User: The target is arsenate reductase from Pseudomonadota.

Target sequence: MITMFGIKNCDTIKKARKWLEVEGIEYQFHDYKKDGLSAEMLDSWVKDLGWEALVNKRGTTWRKLPDEVKESIDQASAIQIMIDNTSIIKRPLLIDGGERKLLGFKAEDYQNFINS

Starting minibinder: NELEEMLSKTPEEFQNSVDNKIIIMVDVLAEGGISKAQQREMIANADLLIKALNRKAGNDKEIKRQYRYTRKARRALAKGDFAAALGYFKKLQ

Predicted starting complex, target first:
């Protein structure tokens, strides 16, 4: 079972969902705002991907964080930041059976993921 | 349409949409080899952002900053000055 994680009203999420649906791929969508986000979920993802891969430093949410927070960020604080600011998490995150993880959306990456 | 969809978003969702569009354009510009189709598409996206940011600005200093740099980037895109456009969009990252 494939699960896509993210925020429902995001253009990239809409594109990724459309891609899966057109390809006839069954999936569940997990909306951080409606369905929740726990430290346990993030611990699992950080173990496989690293917190640096998950945190979007290229957007307004990161830019507005206090300088002290950004300068001292580590794994524990990154997890708390992501819980408190779900918009800062790179999306979508695609997980297949709780094992393989694909972060971001590119059609060729999704094709390779599905074919493997 | 896309402008109406952006304007109906919560403030957080709106900012996410702006951020995402800028990230995509930065990645395209940074890769280089910009086709005329890519240039037209980026101009259309910049025009969309300018309209949305202008409507949302009010007294929000961050949105006003995004508006100013997106306008500068849009003018650079129209001239084919992709290095300048990239520089302006990167001010917003």
């Amino acid at each position: 079972m494939i699960t896509m994680f993210g925020i429902k009203n995001c253009d990239t999420i809409k594109k990724a969902r459309k891609w899966l649906e057109v390809e006839g791929i069954e999936y569940q969508f997990h909306d951080y705002k409606k369905d929740g986000l726990s430290a346990e979920m993030l611990d699992s993802w950080v173990k496989d991907l690293g917190w640096e891969a998950l945190v979007n430093k290229r957007g307004t949410t990161w830019r507005k964080l206090p300088d002290e927070v950004k300068e001292s960020i580590d794994q524990a604080s990154a997890i708390q930041i992501m819980i408190d600011n779900t918009s800062i998490i790179k999306r979508p995150l695609l997980i297949d059976g709780g094992e393989r993880k694909l972060l971001g959306f590119k059609a060729e990456d999704y094709q390779n993921f599905i074919n493997s | 349409n896309e402008l109406e969809e952006m304007l109906s978003k919560t403030p957080e969702e709106f900012q996410n949409s702006v951020d995402n569009k800028i990230i995509i354009m930065v990645d395209v510009l940074a890769e280089g080899g910009i086709s005329k189709a890519q240039q037209r598409e980026m101009i259309a996206n910049a025009d969309l952002l300018i309209k949305a940011l202008n409507r949302k600005a009010g007294n929000d200093k961050e949105i006003k900053r995004q508006y100013r740099y997106t306008r500068k980037a849009r003018r650079a895109l129209a001239k084919g000055d992709f290095a300048a456009a990239l520089g302006y969009f990167k001010k917003l990252q």

The structures and binding effects described here may be plausible, but they are computed, not measured.

Binder D27, in helix 2, forms a salt bridge with target R58. What does D27E do?

Expert: Computed binding goes down sharply, and the mutant has no reliable pose. The charge is unchanged, so side-chain length probably matters.

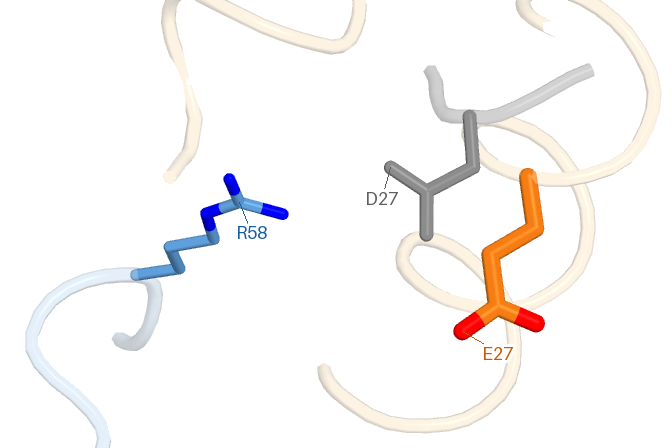
D27E near target R58, with the old side chain gray, the new one orange and target residues blue. Dashes in these pictures mark polar contacts in a single prediction; the discussion ignores those that don't recur across predictions.

User: E12, also in helix 2, pairs with target K33 and both touches and hydrogen-bonds to target S87. What about E12Q?

Expert: It brings a large drop in computed binding and leaves the docking uncertain. The amide keeps the shape but not the charge, suggesting that the salt bridge matters.

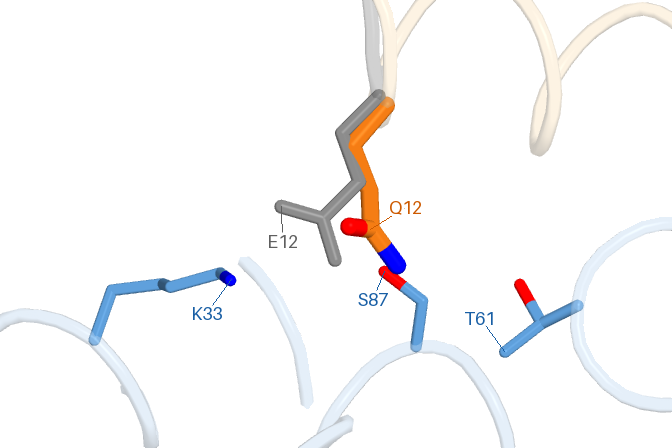
E12Q overlaid on the incumbent's pose, with target K33, T61 and S87.

User: Binder E13 rests against target N9 and hydrogen-bonds to it. How does E13L fare?

Expert: Computed binding falls steeply, with no dependable placement. Leucine's side chain cannot hydrogen-bond and may suit this polar loop poorly.

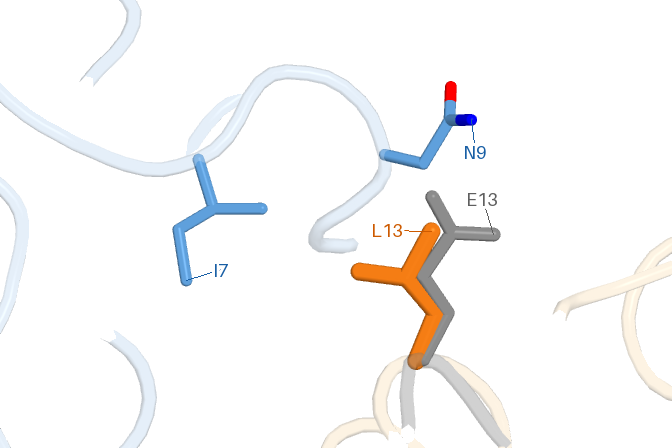
E13L overlaid on the incumbent's pose, with target I7 and N9.

User: Binder I23 lies against target R58. What happens with I23S?

Expert: Computed binding goes far down, and no clear complex emerges. Serine may be too short to maintain that contact.

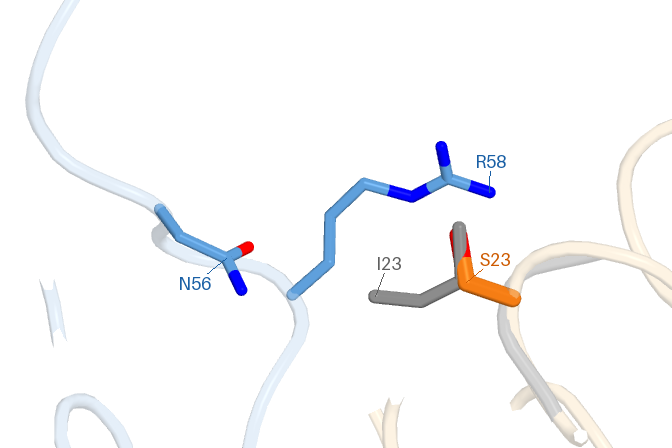
I23S overlaid on the incumbent's pose, with target N56 and R58.

User: And I23V, at the same contact?

Expert: This mutant also loses much of its computed binding and cannot be placed reliably. Valine stays hydrophobic but is smaller, again pointing to reach.

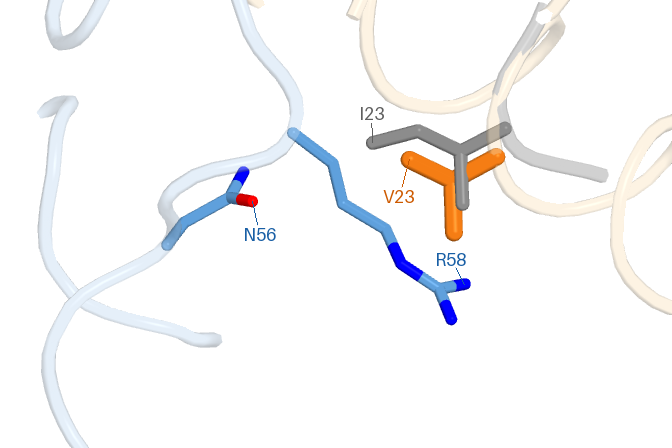
I23V near target N56 and R58.

User: What does E12N do, where the glutamate meets target K33 and S87?

Expert: Computed binding drops heavily, leaving the pose unresolved. Like glutamine, asparagine lacks the charge that target K33 seems to favor.

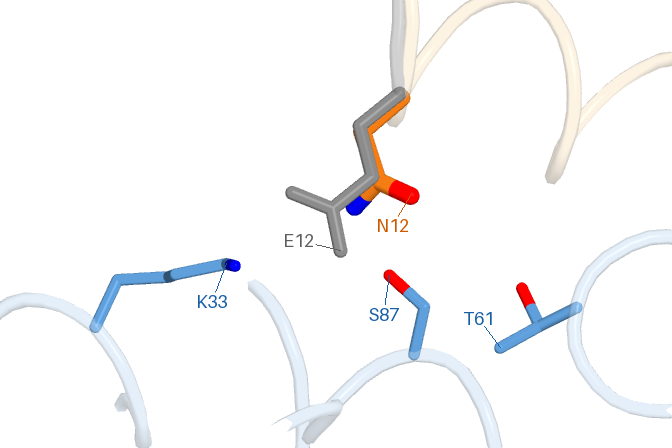
E12N overlaid on the incumbent's pose, with target K33, T61 and S87.

User: What if I23E replaces the isoleucine touching target R58?

Expert: Computed binding goes up greatly, making this the incumbent. E23 still lies against target R58 and adds a backbone hydrogen bond with it, plus a hydrogen bond to target N56. Length combined with a polar tip probably suits this loop.

Elsewhere, binder N20 gains contact with target C10 and hydrogen bonds to the backbone of target D11 and T12, while binder K9 no longer sits close to target K14. The hydrogen bonds from binder E12 to target S87 and binder E13 to target N9 are lost.

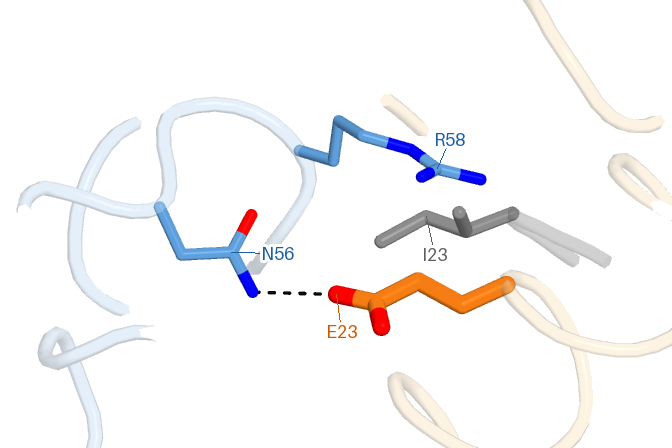
I23E near target N56 and R58.

User: Besides those new contacts, binder N20 hydrogen-bonds to the side chain of target T12. With I23E carried forward, what does N20S do?

Expert: Computed binding holds about level, so the incumbent stays. S20 keeps only the bonds to the backbone of target D11 and T12. Other changes may compensate: binder E12 regains its bond to target S87, and binder K21 and I24 settle against target D11.

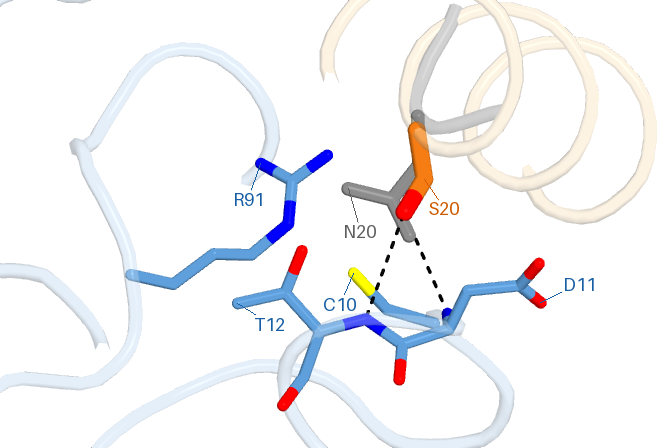
N20S near target C10, D11, T12 and R91.

User: How about D27I, at the salt bridge with target R58?

Expert: Computed binding goes down a long way, with no trustworthy pose. Isoleucine cannot form the bridge, and together with D27E this suggests a need for a short acid.

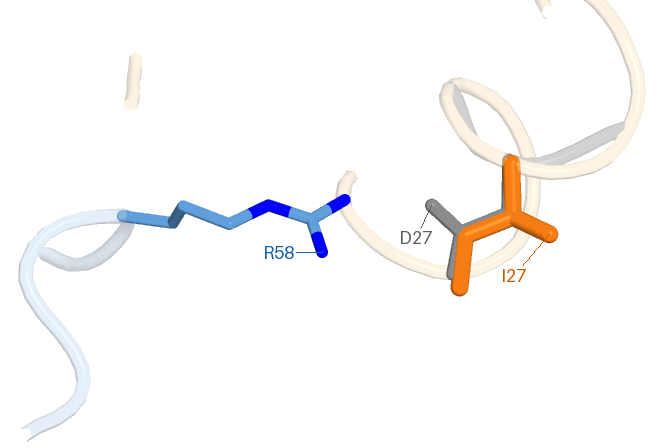
D27I overlaid on the incumbent's pose, with target R58.

User: Binder D19 sits against target G59 and T60, hydrogen-bonding to the threonine's backbone and side chain. What follows from D19T?

Expert: A large fall in computed binding follows, and the docking becomes unclear. A hydroxyl probably cannot replace the carboxylate's hydrogen bonds.

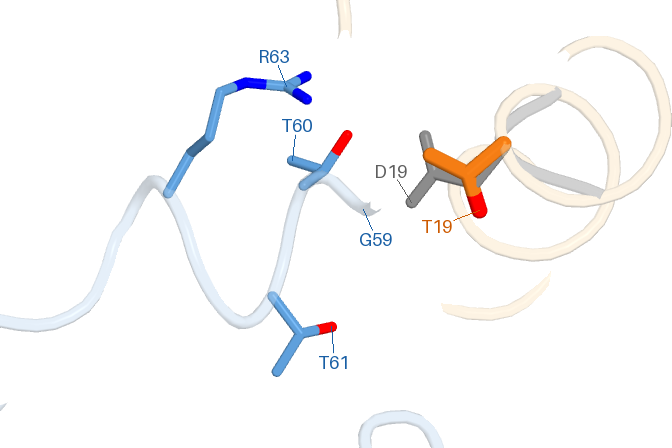
D19T overlaid on the incumbent's pose, with target G59, T60, T61 and R63.

User: And N20R, where the asparagine meets target C10, D11 and T12?

Expert: Computed binding plunges, and no convincing complex is predicted. Arginine may be too bulky here, and target R91 could repel it.

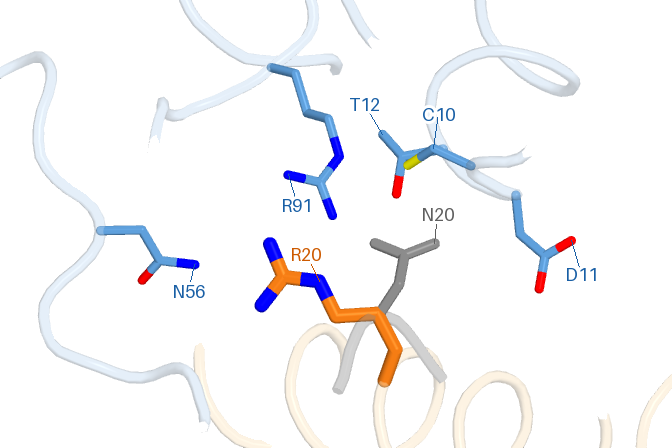
N20R near target C10, D11, T12, N56 and R91.

User: In the incumbent, E12 still pairs with target K33. What does E12P do?

Expert: It sends computed binding far down, without a settled pose. Proline removes the charge, as the amides do, and may also distort helix 2.

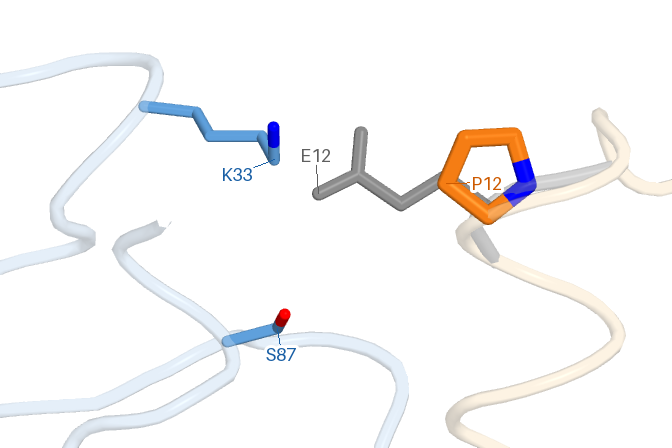
E12P overlaid on the incumbent's pose, with target K33 and S87.

User: What about N20D, at the asparagine facing target C10, D11 and T12?

Expert: Computed binding goes up, and N20D joins I23E in the incumbent. D20 forms a salt bridge with target R91, the likely benefit of adding charge without bulk. Binder E12 recovers its hydrogen bond to target S87. Binder K9 bonds to the backbone of target N9, though it again approaches the positive target K14.

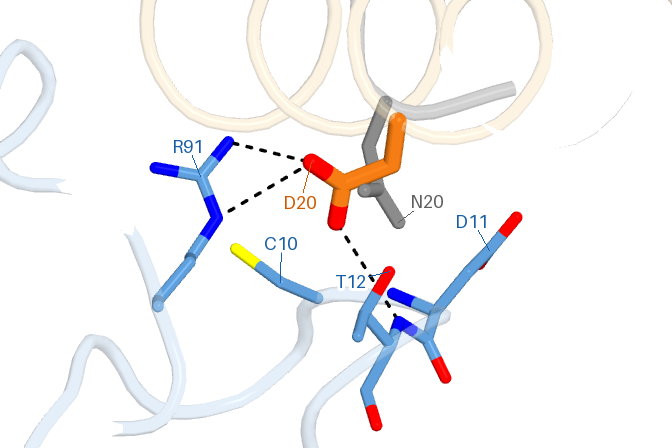
N20D near target C10, D11, T12 and R91.

User: Binder K21 makes a salt bridge with target D11. How does K21F compare?

Expert: Computed binding goes down. F21 finds no lasting partner, binder E23 loses its bond to target N56 and its packing against target R58, and binder D27 loses its bridge. The lysine may help hold this stretch of helix in position.

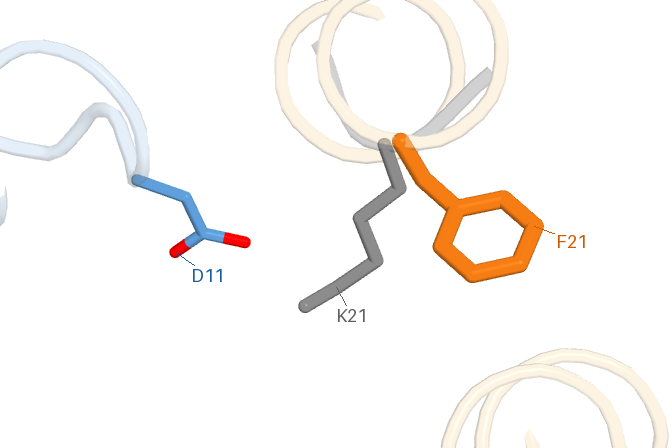
K21F near target D11.

User: And K21E, at that same pairing?

Expert: This too lowers computed binding. E21 puts a negative charge near target D11, probably turning attraction into repulsion.

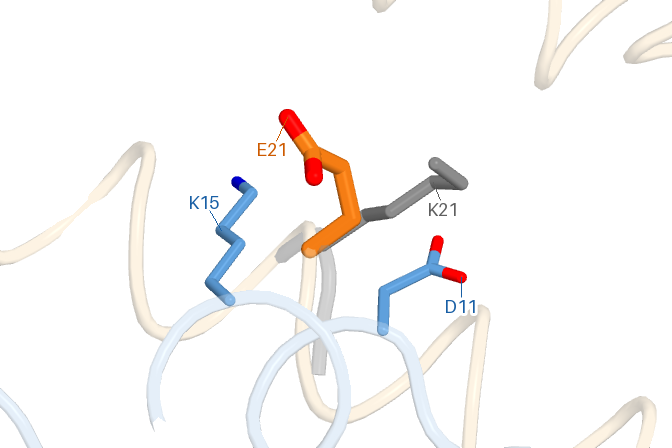
K21E near target D11 and K15.

User: K9, in a binder loop, bonds to the backbone of target N9 and lies near target K14. What does K9Y do?

Expert: Computed binding rises, so the incumbent takes on K9Y. Y9 rests against target N9, and its neutral ring probably helps by offering surface while removing repulsion from target K14.

Binder E13 gains a backbone hydrogen bond with target N9, and binder D20 and I24 now touch target C10 and D11, respectively. Packing is lost between binder Q15 and target T60, and between binder N16 and target R91.

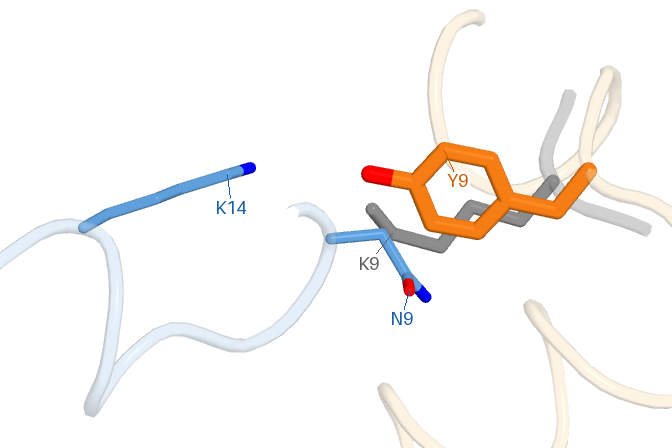
K9Y near target N9 and K14.

User: Binder D20 now touches target C10 and T12, hydrogen-bonds to target T12 and the D11 and T12 backbone, and pairs with target R91. What about D20Q?

Expert: Computed binding goes down steeply. Q20 keeps the packing and hydrogen bonds and also touches target D11, but the salt bridge disappears. Binder I24 leaves target D11, and binder E13 trades its backbone bond with target N9 for a side-chain one. The bridge apparently outweighs the cost of an acid near target D11.

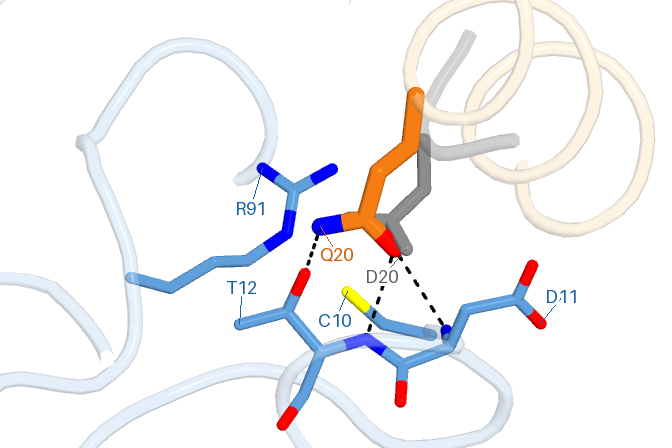
D20Q near target C10, D11, T12 and R91.

User: Binder E13 touches target N9 and has a backbone hydrogen bond with it. How does E13R fare?

Expert: The loss in computed binding is large. R13 still touches target N9 but lacks the hydrogen bond and sits near target K14, which likely repels it. Binder Y9 and K21 also lose their packing against target N9 and D11, respectively.

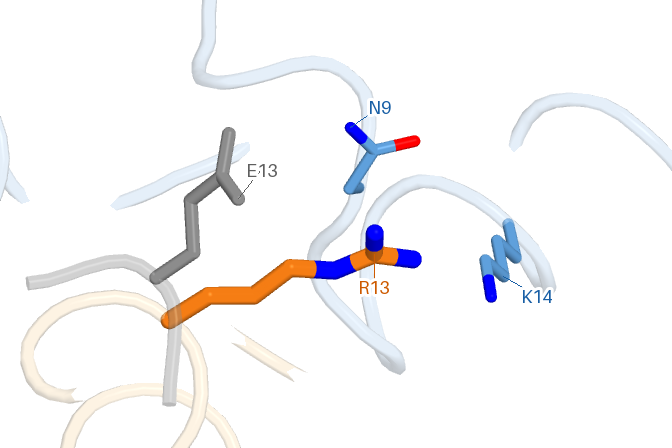
E13R near target N9 and K14.

User: Which design is best overall?

Expert: K9Y/N20D/I23E, whose computed binding is far above the start's and whose interface is predicted with confidence.

Final sequence: NELEEMLSYTPEEFQNSVDDKIEIMVDVLAEGGISKAQQREMIANADLLIKALNRKAGNDKEIKRQYRYTRKARRALAKGDFAAALGYFKKLQ

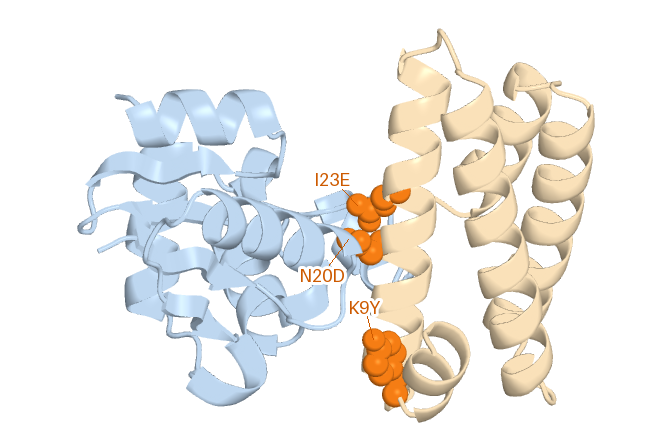
The final complex, with the target pale blue, the binder pale orange and the K9Y/N20D/I23E side chains as orange spheres.

User: What does this target want from a binder?

Expert: The predictions favor a polar helix 2 with well-placed acids: binder E12 for target K33, binder D19 for target T60, binder D20 for target R91 and the D11 and T12 backbone, and binder D27 for target R58. Length appears to matter, with the longer glutamate suiting position 23, beside target N56 and R58, and the shorter aspartate suiting 27. They also favor lysine at 21, opposite target D11, and tyrosine at 9 with glutamate at 13 around target N9.

They argue against neutralizing those acids, putting small side chains at 23, placing arginine at 13 or 20 near the target's positive charges, or trading the polar contacts at 13, 21 and 27 for hydrophobic side chains.